# Side-chain replacements in a nanobody directed at an ASCH domain

The site on this ASCH domain-containing protein from Candidatus Kentron sp. LFY posed a problem of mixed chemistry. A few nonpolar side chains lay around the end of a helix, among charged residues and exposed backbone groups. A binder had to cover the nonpolar patch without leaving its polar neighbours buried and unpaired.

Target sequence: MRRISCHKTIDQVEIGTKTVTRRNGWKHARPGDLLLIVDKIRTRERVRGLAIVRVVKVTREPLLAITDEEVAREGFAGKSTEWFITMFTRDFVCTRDDMVTRVEWRYLWRSGKRKYEAKRVARRIGQFFEASTLQSMA

Starting nanobody (VHH): QVQLVESGGGLVQAGDSLRLSCAASGRTISGFGMGWFRQAPGKERERVASISPDGDDTDYADSVKGRFTISRDNAKRTLYLQMNTLKPEDTAVYYCAARWGNSSFYWGQGTQVTVSS

All structures and outcomes here were computed, and none was tested by experiment. Residues were numbered sequentially along each chain, not by an antibody scheme. Each variant was made from, and compared with, the working design, meaning the best one up to that point.

In the starting model, the binder's CDR2 lay against target R90, D91 and F92 and reached H7 and K8. Its CDR3 and framework F37 covered target V93 to T95, while framework R47 hydrogen-bonded to the backbone of target F92.

## S50A and G55S

The variant carrying S50A and G55S in CDR2 performed on a par with the starting design in silico and was not adopted. Binder S50 had rested against target F92, whereas alanine only grazed F92 and N24. Serine at 55 lost glycine's faint contact with target R42. The pose shifted, and binder R99 gave up its hydrogen bond to the target C94 backbone, but new contacts formed with target S5, W26 and R90. Gains and losses may have cancelled.

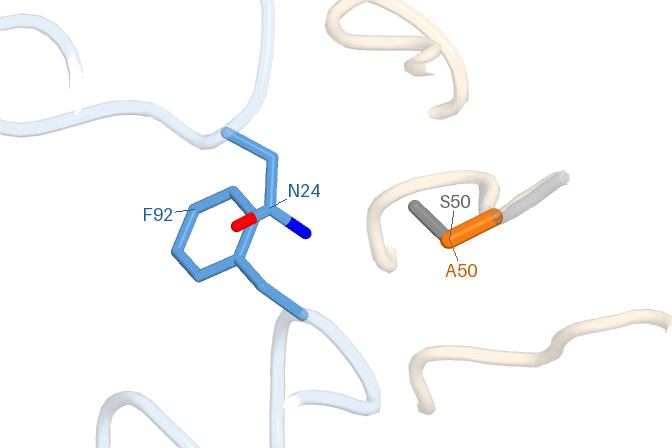
S50A near target N24 and F92, with the old binder laid onto the new pose; in close-ups the old side chain is gray, the new one orange and target residues blue. In every panel, a dashed line is a polar contact in that particular model; only those that persist from model to model count as bonds in the text.

## G55H

G55H underperformed in silico. Binder G55 had only brushed target R42, and with histidine the complex could not be modelled reliably. A bulky ring may have suited this CDR2 turn poorly.

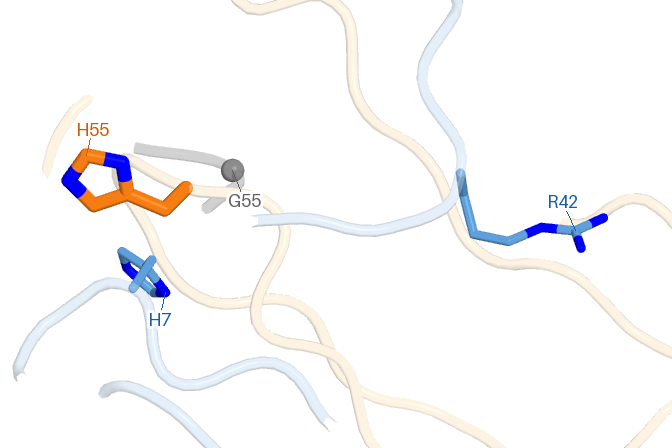
G55H with target H7 and R42.

## P53A

With P53A, the nanobody also underperformed the working design. The CDR2 proline had sat against target R90 and D91, and the alanine variant found no dependable placement. Proline offers a compact nonpolar ring and restrains the backbone, and either property could have mattered.

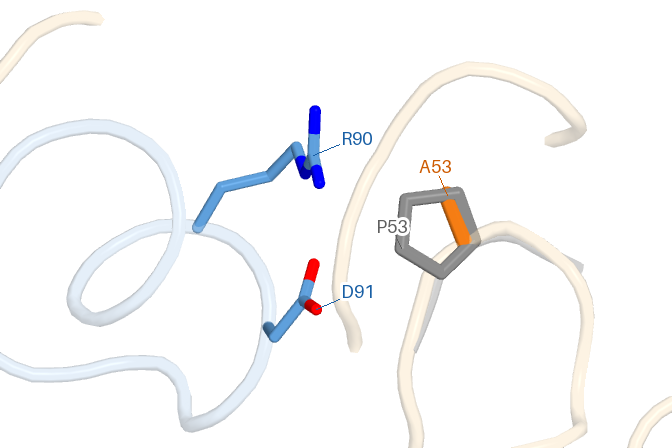
P53A beside target R90 and D91, with the variant laid onto the earlier pose.

## G35D and G55A

Combining G35D with G55A gave a variant that underperformed by a wide margin. The binder glycines had lightly touched target V93 and R42, respectively, and the variant's position was uncertain. A carboxylate beside valine would be costly to bury, although the two replacements could not be separated.

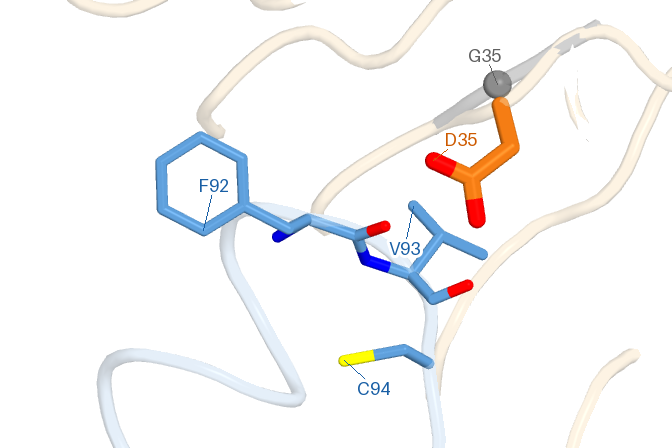
G35D near target F92, V93 and C94, with the variant laid onto the earlier pose.

## G33N and D57N

G33N with D57N underperformed severely in silico. Binder G33 in CDR1 had skimmed target R90 and V93, while D57 had formed a salt bridge with target K8 despite lying near the like-charged D91. No reliable complex emerged. Crowding at 33, loss of the charge pair, or both could have been responsible.

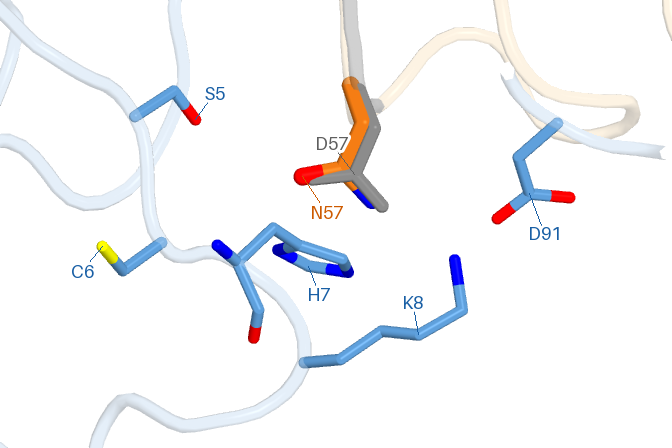
D57N near target H7, K8 and D91, with the variant laid onto the earlier pose.

## S103D

The CDR3 replacement S103D underperformed the working design. The serine had made no persistent contact with the target, yet the aspartate variant lacked a convincing pose. The contacts did not explain this result.

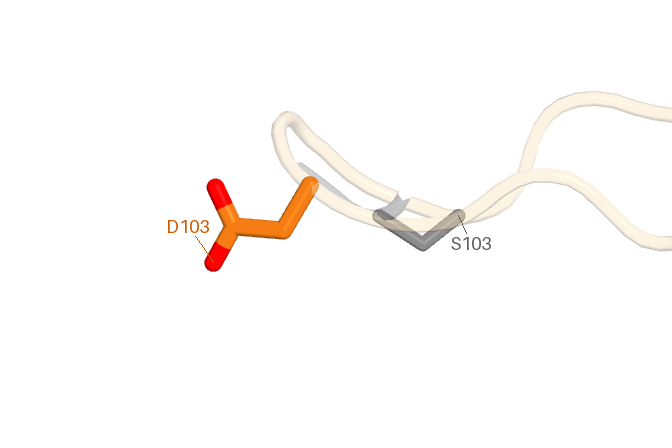
S103D, with no target residue close enough to be drawn.

## F105I

F105I outperformed the starting sequence in silico and became the working design. The CDR3 phenylalanine had spanned target V93, C94 and T95, whereas isoleucine met only V93. Meanwhile, binder R99 gained contact with target R90. The smaller hydrophobic side chain may have let CDR3 settle differently while still covering the valine.

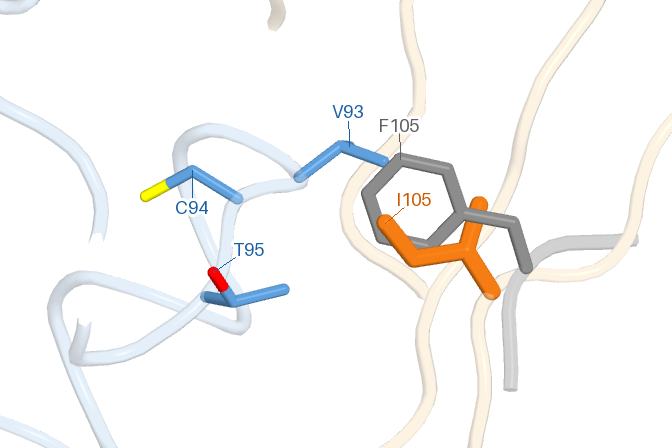
F105I with target V93, C94 and T95.

## G33K and P53R

A variant with G33K and P53R underperformed heavily. Binder G33 had lain just within reach of target R90, D91 and V93, and P53 had leaned on R90 and D91. Although a basic residue might have paired with D91, no trustworthy pose resulted. Two long cations may have crowded the helix end or repelled R90.

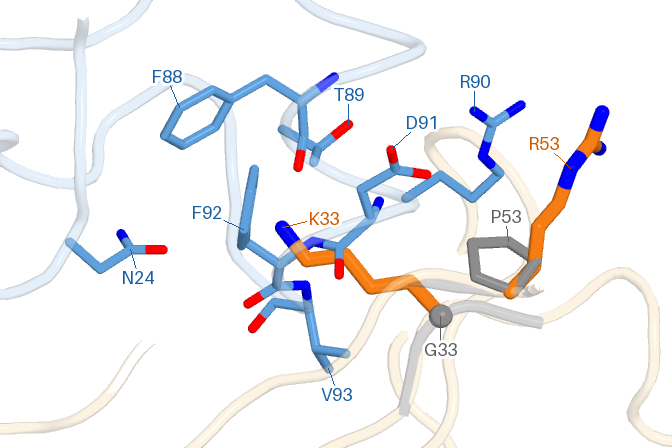
G33K and P53R around target R90, D91 and V93, with the variant laid onto the earlier pose.

## G31D and P53D

G31D together with P53D likewise underperformed by a large margin. Binder G31 had grazed target R90, and P53 had contacted both R90 and D91. The acidic variant could not be placed with confidence, so neither charge pairing tried near the helix end had helped. Loss of the proline was a plausible common cause, though both variants carried a second replacement.

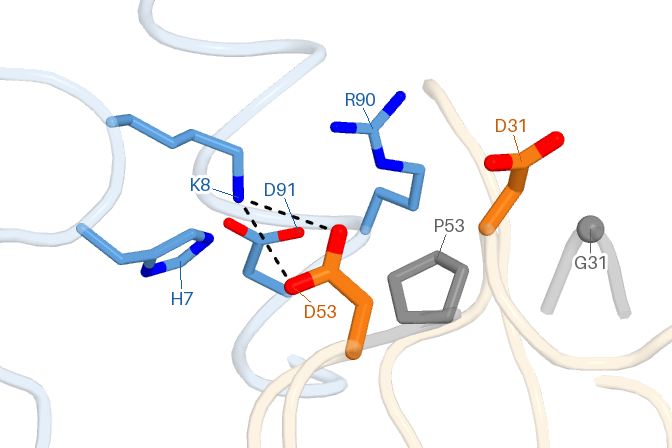
G31D and P53D with target H7, K8, R90 and D91.

## S50H

On its own, S50H greatly underperformed the working design. Serine had fitted against target F92, and histidine left the binding mode unresolved. Since alanine had been tolerated in an earlier pair, the limit at binder position 50 was probably one of size.

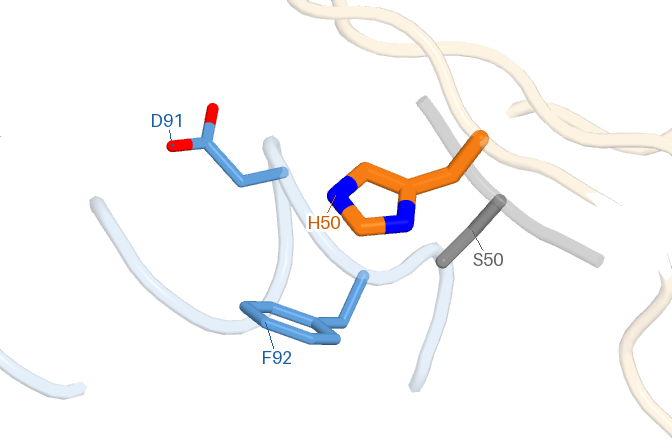
S50H beside target D91 and F92.

## P53S and I105V

Pairing P53S with I105V produced a variant that underperformed sharply in silico. Binder P53 had covered target R90 and D91, and I105 had covered V93; with both reduced, no credible pose remained. The result again pointed to the proline, but the shorter side chain at 105 could also have contributed.

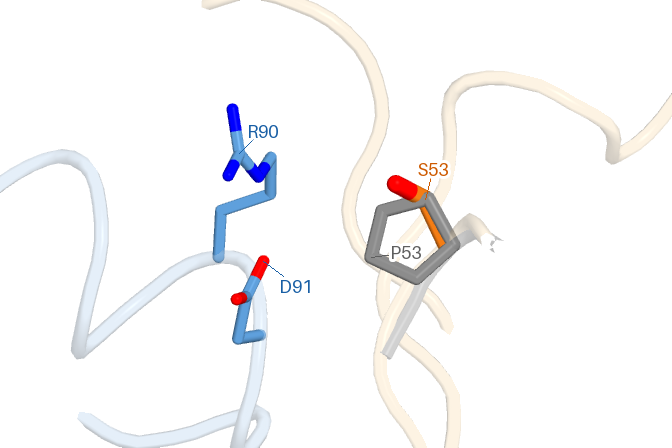
P53S beside target R90 and D91, with the variant laid onto the earlier pose.

## R99Y

R99Y in CDR3 fell far behind, underperforming the working design. The arginine had run along target T89 and R90 and hydrogen-bonded to the C94 backbone. The tyrosine variant had no well-defined placement, perhaps because a rigid ring could not fit the path taken by a flexible chain.

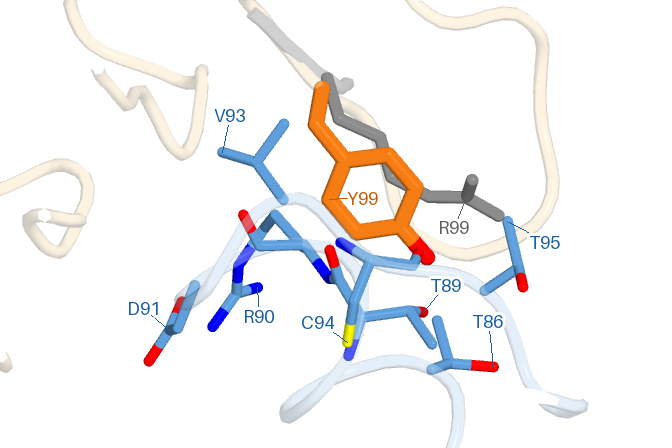
R99Y near target T89, R90 and C94, with the variant laid onto the earlier pose.

## D56M

The D56M variant outperformed the working design in silico and replaced it. The CDR2 aspartate had contacted target H7, hydrogen-bonded to it and formed a salt bridge with R42. Methionine gave up the polar bonds and lay against target H7 and K40. Contact with the histidine ring and the lysine's hydrocarbon stem was apparently worth more than the charge pair.

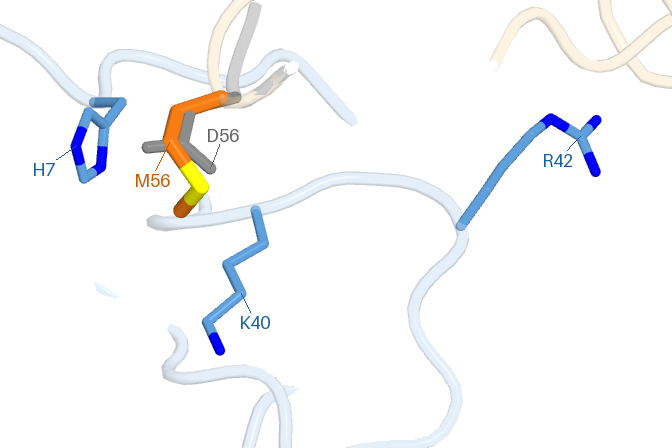
D56M with target H7, K40 and R42.

## A98L and R99D

Together, A98L and R99D underperformed drastically. Binder A98 had made only marginal contact with target V93, while R99 had engaged T89, R90 and the C94 backbone. The variant could not be positioned reliably. Aspartate could not donate arginine's hydrogen bond and leucine added bulk, but their separate effects were unknown.

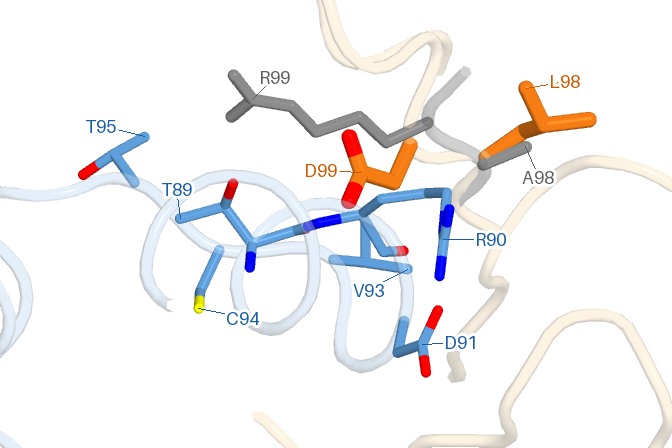
A98L and R99D near target R90, V93 and C94, with the variant laid onto the earlier pose.

## A98I

A98I alone underperformed in silico. Isoleucine touched target V93 as lightly as alanine had. Binder G33 gained a backbone hydrogen bond with target R90, but P53 lost its contact with R90, and R99 lost its bond to the C94 backbone. The added bulk seemed to disturb neighbouring contacts without making a useful one.

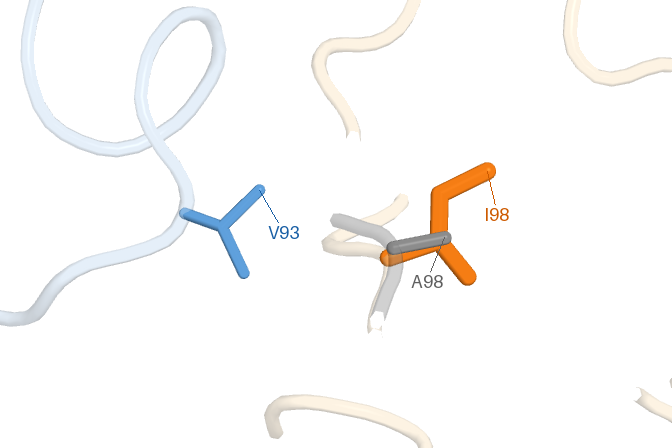
A98I beside target V93.

## T28D and G101K

With T28D and G101K, the nanobody outperformed the working design, and both replacements were carried forward. Binder position 28 in CDR1 had no lasting target contact before or after. In CDR3, G101 had just reached target R90, whereas lysine lay against T86, further back along the helix. That contact offered a possible explanation, although neither replacement was tested alone.

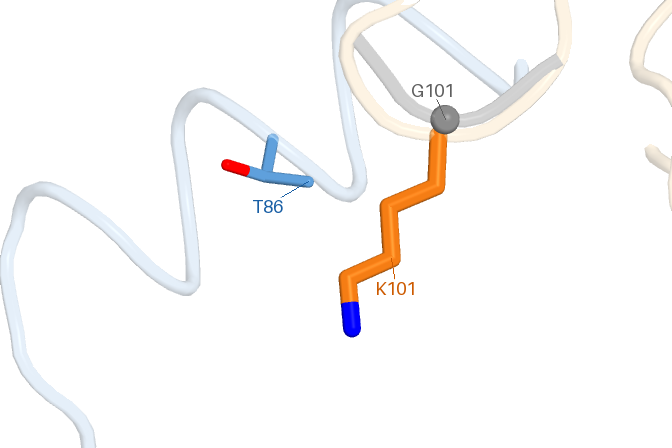
G101K with target T86.

## R99G and I105F

R99G, combined with a return to phenylalanine through I105F, outperformed in silico and gave the next working design. Binder R99 had contacted target T89, R90 and V93 and bonded to the C94 backbone; glycine merely skimmed R90 and V93. Phenylalanine extended the coverage at 105 from target V93 to C94.

The pose shifted. Binder G33 formed a backbone-to-backbone hydrogen bond with target R90, and binder S50 and D54 gained hydrogen bonds to target N24 and S5, respectively. Nonpolar contacts of binder R47, S50 and S52 with target N24, F92 and D91 were lost. Unlike tyrosine or aspartate, glycine may have freed room for this rearrangement, but the gain could be assigned only to the pair.

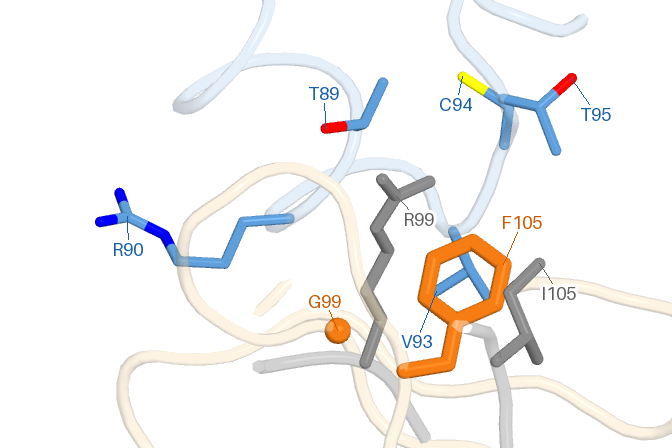
R99G and I105F with target T89, R90, V93, C94 and T95.

## A98I and G99R

The combination of A98I and G99R underperformed the working design. Neither alanine nor isoleucine at binder position 98 held a steady target contact. Arginine, replacing the lightly touching glycine, recovered its contacts with target T89, R90 and V93 and its bond to the C94 backbone. Restoring them was not enough, although A98I had been unfavourable alone and could have accounted for the decline.

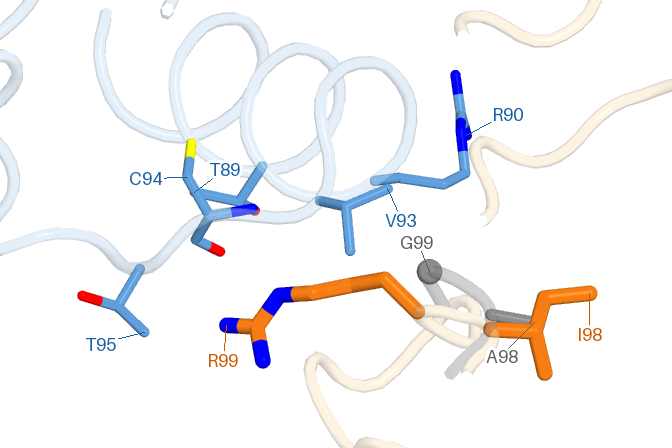
A98I and G99R with target T89, R90, V93, C94 and T95.

## The resulting design

The best design overall was the one obtained with R99G and I105F. It differed from the start by T28D, D56M, R99G and G101K, far outperformed it in silico, and had a confidently predicted interface.

Final nanobody: QVQLVESGGGLVQAGDSLRLSCAASGRDISGFGMGWFRQAPGKERERVASISPDGMDTDYADSVKGRFTISRDNAKRTLYLQMNTLKPEDTAVYYCAAGWKNSSFYWGQGTQVTVSS

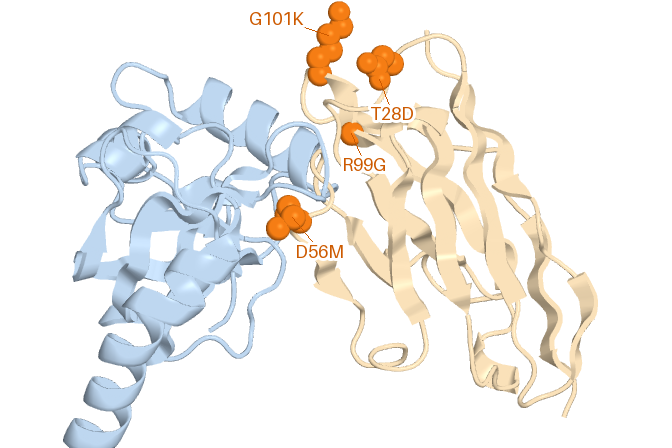
The final complex, with the target pale blue, the binder pale orange and the side chains that differ from the start as orange spheres.

## What the predictions favoured at this site

Target R90 to C94 formed the centre of the modelled interface. The predictions favoured hydrophobic cover for V93 and C94, supplied by binder F37 and F105, although isoleucine had served better at 105 in the earlier design containing R99. At the helix end, they favoured proline at binder 53 against target D91 and glycine at 33 bonded to the R90 backbone, with binder F32 alongside R90. Glycine at 99 was preferred in combination with F105.

Polar groups surrounded this centre. Binder R47 bonded to the backbone of target F92 and V93, a small S50 to target N24, D54 to target S5 and the K40 backbone, and S103 to target T89. Binder D57 paired with target R23, bonded to W26 and touched F92, while D59 lay against N24 and G25. At binder 56, next to target S5 and K40, flexible nonpolar methionine was favoured over aspartate.

The predictions argued against histidine at binder 50 or 55, extra bulk at 98, tyrosine at 99, aspartate at 103 and any of the tested replacements for P53. Larger or charged residues at binder 31, 33 and 35, and aspartate at 99, also looked unfavourable, although these were tested only in pairs.